Student: The target is a bacterial phosphatidylethanolamine-binding protein: MNLRSNAFENNGFIPNKYSCKGQDINPDLTWDNVPEGTKSFALSVKDPDAPMGTFVHWLVYDIDKAHRKIEEKSIRGKQVKNNFGKESYGGPCPPSGVHRYFFSLFALDTESLGEIHSMNEFDEKVQKHTIEKAELMGRFEK

The starting design is a 67-residue minibinder: QEVIDELVERLKERLKELVKEGKIKTEKDLKKVVKEFIEFIKERFGLDPEELKNLAKELYAFGYKLN

Backbone model:
């Protein structure tokens, strides 16, 4: 399974448009080579370089198995509160230096994870049901 | 607020780990980590300078007690 964006290449620079310096909207995401038995997807966006440890920017689940794309400034599925306290995408906004932002797509063996109320519940249920993971890493420097 | 309080508690746990691992040995080391956190909060949340100053003091005091 492969995850990509038209906005940036893997290990490349995330444009200001998708950050706190711009419109703070999610970039487009496209995936292919989906494993057999996939019944839904989940997505996470995490910054492991934050001073308090991994900072969660976006959590999405119950993405329909027929989808192969999330358009920019759009959602597919249900969202969990991120570390900004919002059920939405929050873009890169490091105070200094270059931070890495990992977009992880999970192909799941179940159609729904049910209702998810926390980040820990998201991580546990996703791990339990993951068939395959794809990853796209973008960098951002303010 | 509730989100910031959660992040503060996560930083406190991180400070405990860094001291235990020997990665914070001096006052300068502690100040660097706390400063990075304060700038991170300032950039993402709209705290005024007095709130940021008080938060920094709280975290320094906590860090000094980790021994």
């Amino acid at each position: 399974m492969n995850l990509r964006s038209n906005a940036f290449e893997n290990n490349g620079f995330i444009p200001n448009k998708y950050s706190c310096k711009g419109q703070d909207i999610n970039p487009d995401l496209t995936w292919d080579n989906v494993p057999e038995g996939t019944k839904s997807f989940a997505l996470s966006v995490k910054d492991p370089d934050a001073p308090m440890g991994t900072f969660v920017h976006w959590l999405v689940y119950d993405i329909d198995k027929a989808h192969r794309k999330i358009e920019e400034k759009s959602i597919r599925g249900k969202q969990v509160k991120n570390n900004f306290g919002k059920e939405s995408y929050g873009g890169p906004c490091p105070p200094s230096g270059v931070h890495r932002y990992f977009f992880s797509l999970f192909a799941l063996d179940t159609e729904s994870l049910g209702e998810i109320h926390s980040m820990n519940e998201f991580d546990e249920k996703v791990q339990k049901h993951t068939i395959e993971k794809a990853e796209l890493m973008g960098r951002f420097e303010k | 607020q509730e989100v910031i309080d959660e992040l503060v508690e996560r930083l406190k746990e991180r400070l405990k780990e860094l001291v235990k691992e020997g990665k914070i040995k001096t006052e300068k080391d502690l100040k660097k980590v706390v400063k990075e956190f304060i700038e991170f909060i300032k950039e993402r949340f709209g705290l005024d300078p007095e709130e940021l100053k008080n938060l920094a003091k709280e975290l320094y005091a906590f860090g000094y007690k980790l021994n």

How does it sit on the target?

Tutor: It has no reliable placement. The structures and binding changes here are computed, not measured, and reflect how a structure predictor rates each variant's interface.

Student: What happens with R14E in the binder's first helix and F37V in its second?

Tutor: The pair is predicted to weaken binding. One mutation reverses a charge and the other trades an aromatic ring for a small branched side chain. Neither design docks convincingly, so contacts cannot explain the loss.

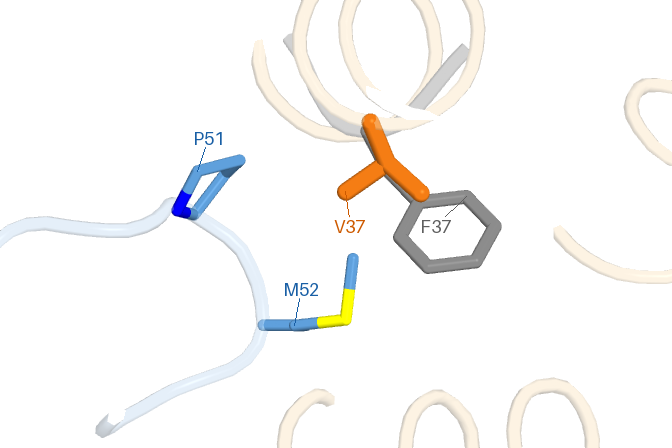
F37V near target Pro51 and Met52, with the old side chain gray, the new one orange and target residues blue. In every panel, a dashed line is a polar contact in that particular model; a bond that most other predictions lack is treated as absent in the text.

Student: And V3S with R10Y, both in the first helix?

Tutor: They are predicted to destabilize the complex. Position 3 becomes polar and position 10 exchanges its charge for a ring, but the placement stays uncertain.

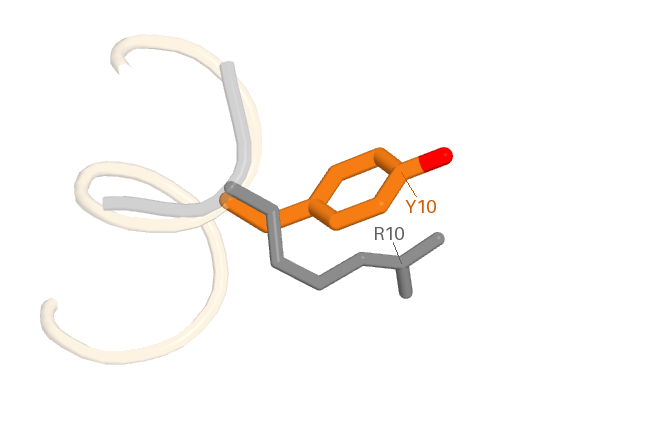
R10Y, with the old binder laid onto the new pose and no target residue close enough to draw.

Student: How about L7K in the first helix and E36Q in the second?

Tutor: This candidate is also predicted to weaken binding. It makes the binder more positive and removes a hydrophobic side chain, with no dependable pose to show which matters.

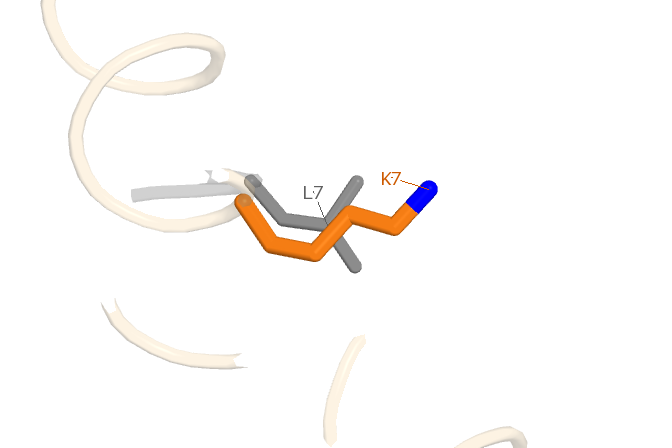
L7K, with the old binder overlaid on the new pose and no target residue within drawing range.

Student: What does F45V do, in the loop after the second helix?

Tutor: It is predicted to destabilize the complex. The large ring may be useful there, though no contact can be assigned to either side chain.

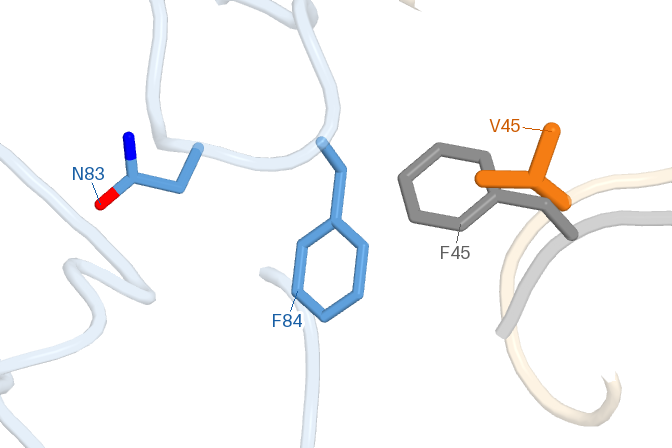
F45V beside target Asn83 and Phe84.

Student: What about E39F, in the second helix?

Tutor: Predicted binding is essentially unchanged. Replacing the acid with a ring leaves the docking unresolved, and the starting sequence remains the working design.

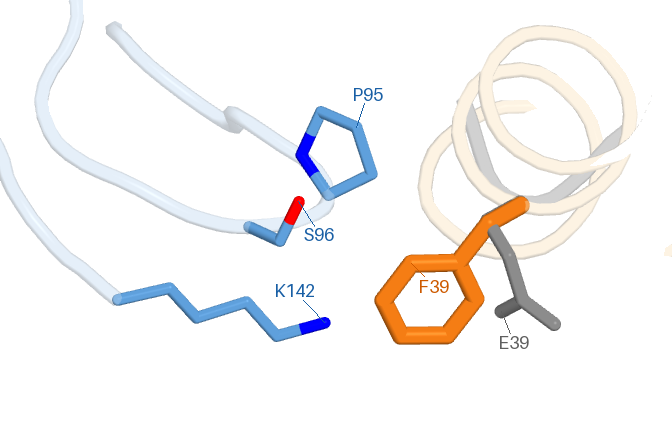
E39F near target Pro95, Ser96 and Lys142.

Student: And R14K together with R44N, at the end of the second helix?

Tutor: These are predicted to strengthen binding greatly, and both enter the working design. A credible pose emerges, in which binder Asn44 rests against target Phe84 and Cys93 and hydrogen-bonds to the Cys93 backbone. Binder Lys14 only grazes target Pro51. A short, neutral amide plausibly suits that exposed backbone better than a long arginine, although this candidate cannot separate the two mutations.

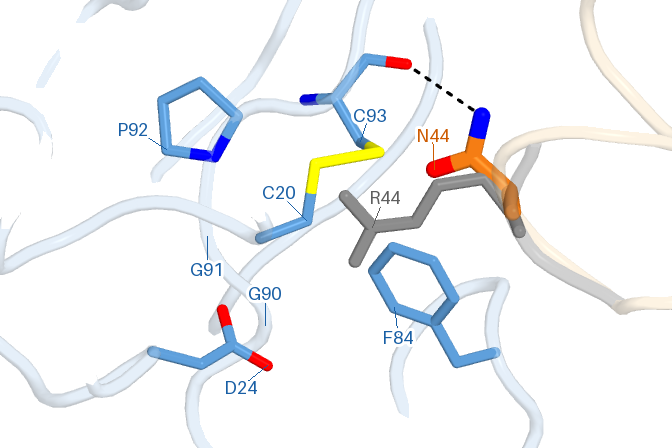
R44N among target residues including Asp24, Phe84 and Cys93.

Student: What follows from E43A, next door?

Tutor: It is predicted to stabilize the complex and is carried forward. Binder Glu43 lies against target Pro95 and forms a salt bridge with target Lys142; alanine keeps only the proline contact. Meanwhile, binder Lys14 gains a hydrogen bond to the target's Pro51 backbone and a contact with Met52. Exposed salt bridges often contribute little because water competes for both partners, and the smaller residue may let the binder settle better.

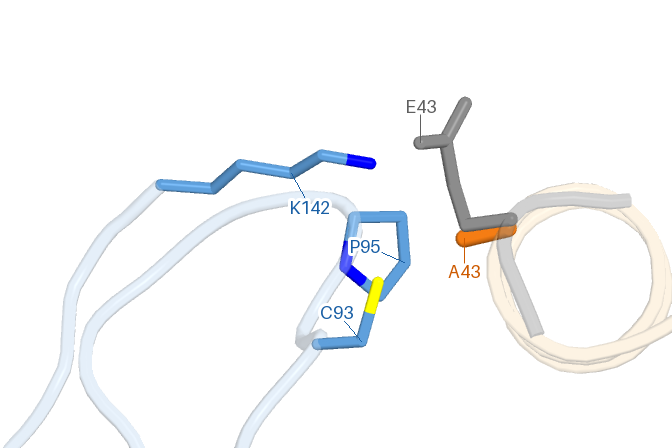
E43A with target Cys93, Pro95 and Lys142.

Student: How does D48S fare, in the loop before the third helix?

Tutor: It is predicted to leave binding about the same and is not kept. Neither aspartate nor serine makes lasting contact with the target.

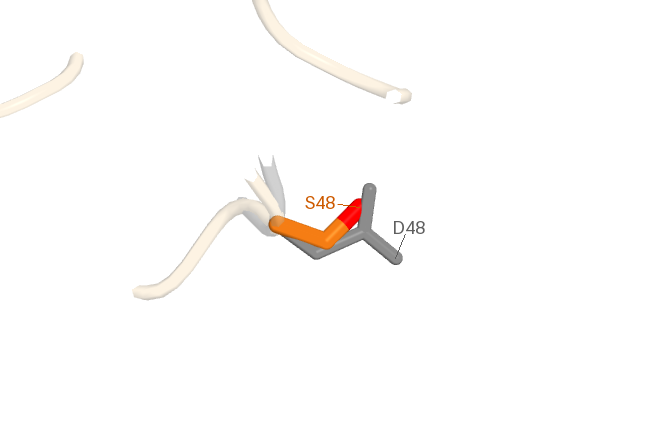
D48S, with no target residue near enough to draw.

Student: What about N44R on its own?

Tutor: That reversal is predicted to destabilize the complex severely. Arginine still reaches target Phe84 and Cys93, but the backbone hydrogen bond disappears. Elsewhere, binder Leu7 loses target Met52, binder Phe45 loses target Phe55, and binder Lys14 loses its bond to target Pro51. This isolates position 44, and suggests that asparagine helps seat the whole interface.

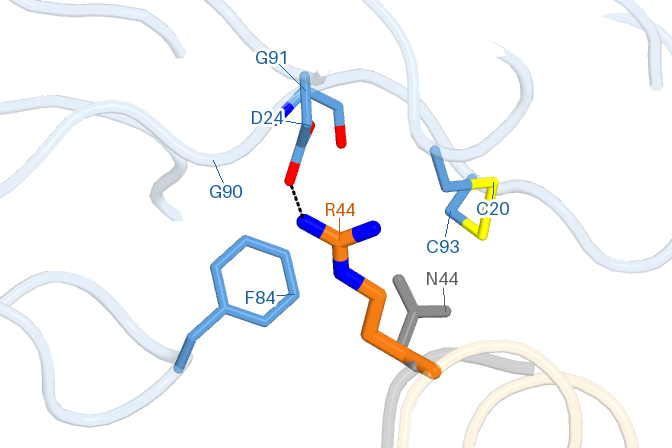
N44R with target residues including Asp24, Phe84 and Cys93.

Student: Suppose the first helix takes R10Y and K14M?

Tutor: Binding is predicted to weaken sharply. In the working design, Arg10 and Lys14 both lean on target Met52 and donate hydrogen bonds to the target backbone, at Thr54 and Pro51 respectively. Methionine cannot donate such a bond, and tyrosine has a different reach. That may explain why the candidate has no trustworthy pose.

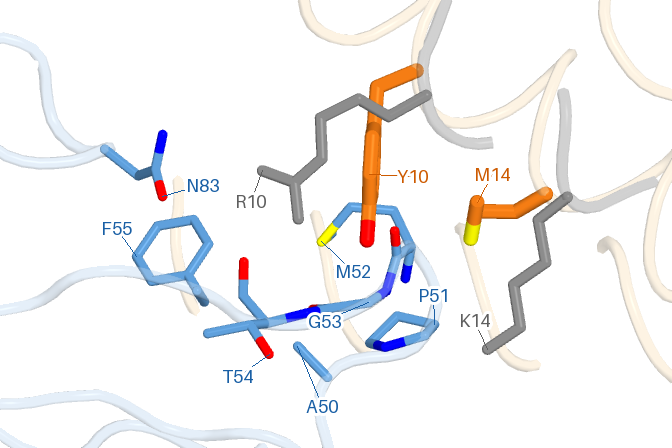
R10Y and K14M, laid onto the earlier pose, near target Pro51, Met52 and Thr54.

Student: And R10M with K14F at the same positions?

Tutor: They too are predicted to weaken binding greatly. Binder Met10 meets target Asn83 and binder Phe14 meets target Met52, but neither backbone bond survives. Although binder Glu36 gains target Pro51, binder Val3 leaves target Phe84, and binder Leu7 leaves target Met52 and Phe55. Hydrophobic replacements here seem to shift the helix away from its other contacts.

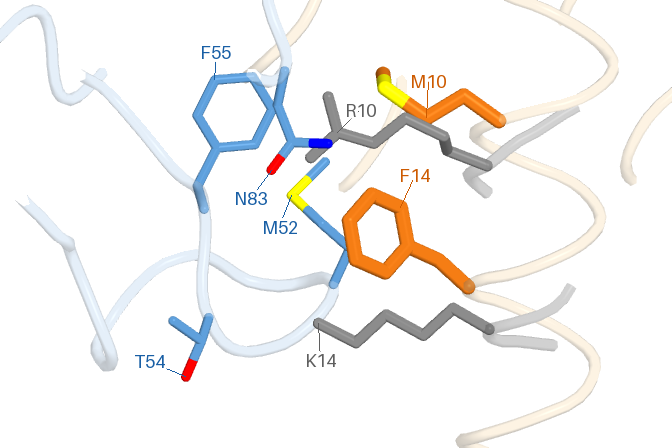
R10M and K14F near target Met52, Thr54, Phe55 and Asn83, with the old binder laid onto the new pose.

Student: What do V3K and N44L do together?

Tutor: They are predicted to destabilize the complex badly, leaving no reliable placement. Binder Val3 and Asn44 both touch target Phe84 beforehand. Lysine would bring charge toward that ring, while leucine, though close to asparagine in size, has no side-chain group for bonding to target Cys93. Either could be responsible.

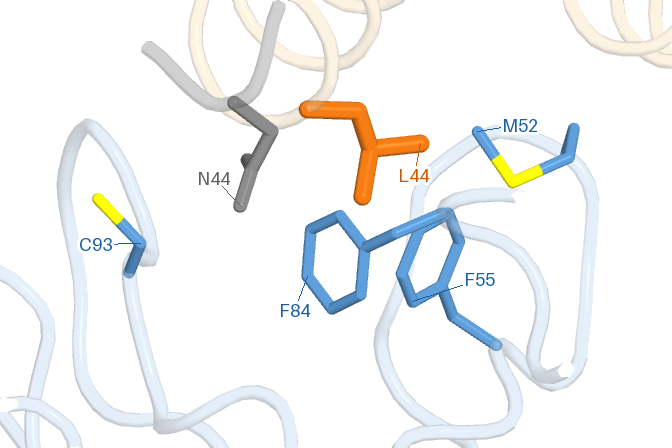
N44L, laid onto the earlier pose, with target Met52, Phe55, Phe84 and Cys93.

Student: How about V3T with R10L?

Tutor: The combination is predicted to weaken binding. Binder Thr3, shaped much like valine, keeps target Phe84 and adds Gly85. Binder Leu10, however, merely brushes target Asn83, giving up arginine's contacts with Met52 and Thr54. The binder also loses Leu7's packing and Lys14's hydrogen bond. Position 10 looks the likelier cause, but that is an inference.

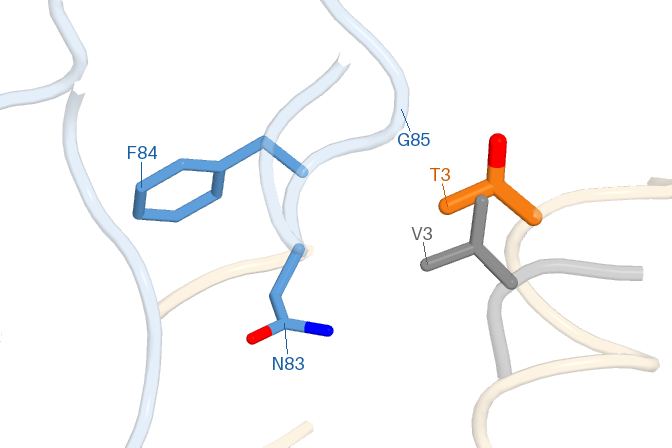
V3T beside target Asn83, Phe84 and Gly85.

Student: What about L7F in the first helix and F40M in the second?

Tutor: They are predicted to destabilize the complex strongly, and the pose becomes uncertain. In the working design, Phe40 nestles among target Ala50, Pro51, Met52, Phe55 and Pro95, with binder Leu7 sharing Met52 and Phe55. Flexible methionine may fill that hydrophobic patch less well than a flat ring, and a ring at position 7 may crowd it.

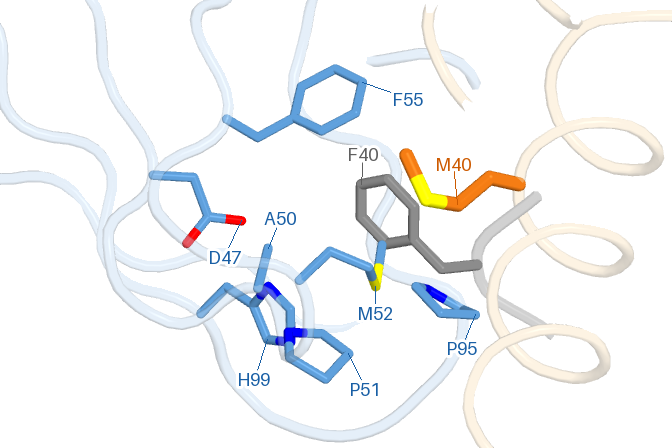
F40M among target residues including Pro51, Met52, Phe55 and Pro95.

Student: And E36D with F45A?

Tutor: Here binding is predicted to weaken a great deal, again without a dependable pose. Binder Glu36 only skims target Pro51, whereas binder Phe45 lies against the rings of target Phe55 and Phe84. Alanine is too small to span them, which is the more plausible explanation, though the shortened acid could contribute.

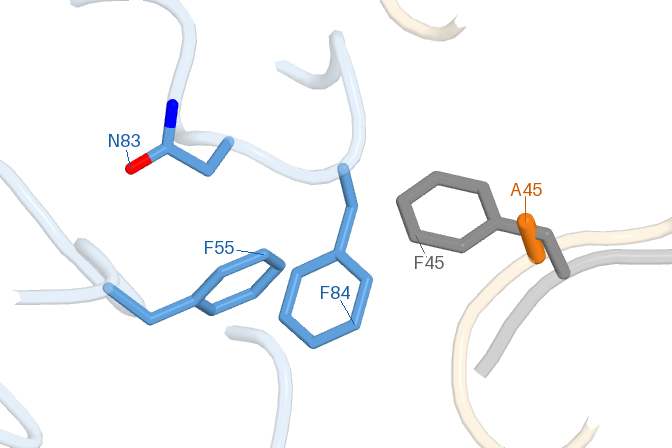
F45A near target Phe55, Asn83 and Phe84.

Student: What comes of E2P and L11M in the first helix?

Tutor: Together they are predicted to strengthen binding, and both join the working design. Position 2 has no persistent target contact either way, and proline is often tolerated at the start of a helix. Binder Met11 touches target Met52, as leucine does. Binder Phe40 gains target His99, while binder Lys14 loses its hydrogen bond to target Pro51. A subtle reseating may be involved, but neither mutation can take the credit alone.

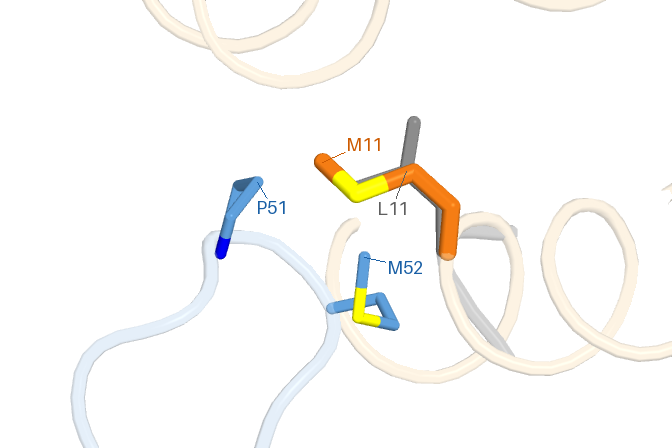
L11M beside target Pro51 and Met52.

Student: How does K14R with F40L compare?

Tutor: It is predicted to destabilize the complex greatly. Binder Leu40 retains target Pro51, Met52, Phe55 and Pro95 but misses Ala50 and His99. Binder Ala43 also loses target Pro95, and binder Phe45 loses target Phe55. There are gains, with the binder's Arg14 reaching target Met52, its Met11 and Glu36 reaching Pro51, and its Asn44 packing against Cys93. These evidently fail to compensate, perhaps because leucine covers less of the patch.

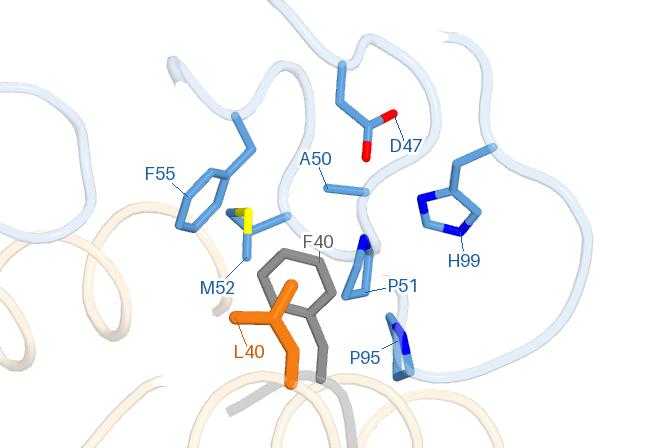
F40L with target residues including Ala50, Met52, Phe55, Pro95 and His99.

Student: What about L7F combined with N44R?

Tutor: That pairing is predicted to weaken binding drastically, with no clear placement left. It alters both the leucine against target Phe55 and the asparagine bonded to target Cys93. Since N44R is very damaging alone in an earlier candidate, this says little about phenylalanine at position 7.

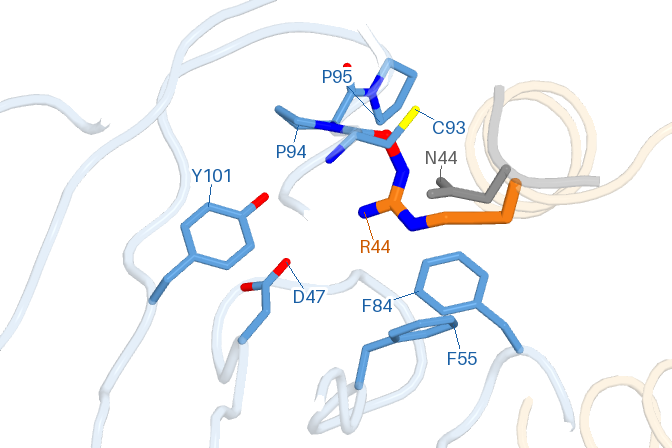
N44R near target residues including Phe55, Phe84, Cys93 and Tyr101.

Student: And P49E, in the third helix?

Tutor: The complex is predicted to be about as stable as before, so proline stays. Neither residue engages the target consistently.

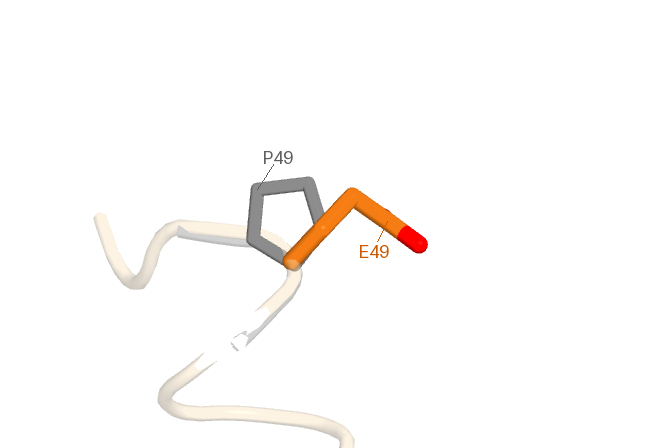
P49E, with no target residue close enough to show.

Student: Which design comes out best overall?

Tutor: The one carrying E2P, L11M, R14K, E43A and R44N. It has a confidently modelled interface and is predicted to bind far more strongly than the start: QPVIDELVERMKEKLKELVKEGKIKTEKDLKKVVKEFIEFIKANFGLDPEELKNLAKELYAFGYKLN

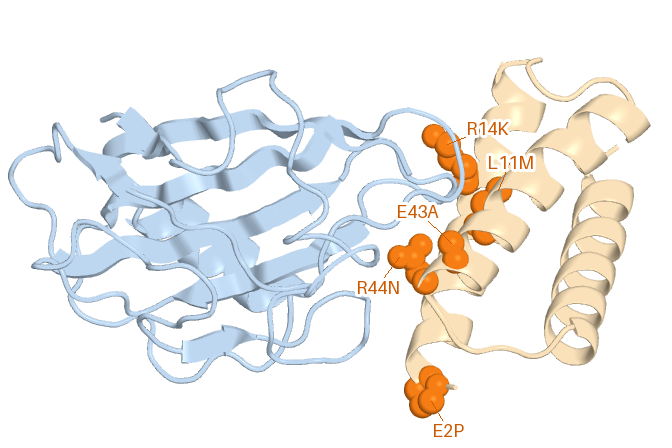
The whole final complex, with the target pale blue, the binder pale orange and side chains that differ from the start as orange spheres.

Student: So what does this target want from a binder?

Tutor: The predictions favor hydrophobic coverage of a site made mostly of loops, anchored by hydrogen bonds to its backbone. That means aromatic rings at binder position 40, in the patch around target Met52, Phe55 and Pro95, and at position 45, against target Phe55 and Phe84. The binder's nonpolar Val3, Leu7, Met11 and Phe37 complete the surface, and small Ala43 is preferred to glutamate beside target Pro95.

The favored anchors are a short amide at binder position 44, bonded to target Cys93, and arginine at position 10, bonded to target Thr54. The evidence is most direct for Asn44, since positions 10 and 40 change only in paired mutations. The predictions argue against arginine at 44, against making 10 hydrophobic, and against removing the rings at 40 and 45, even when new contacts appear elsewhere.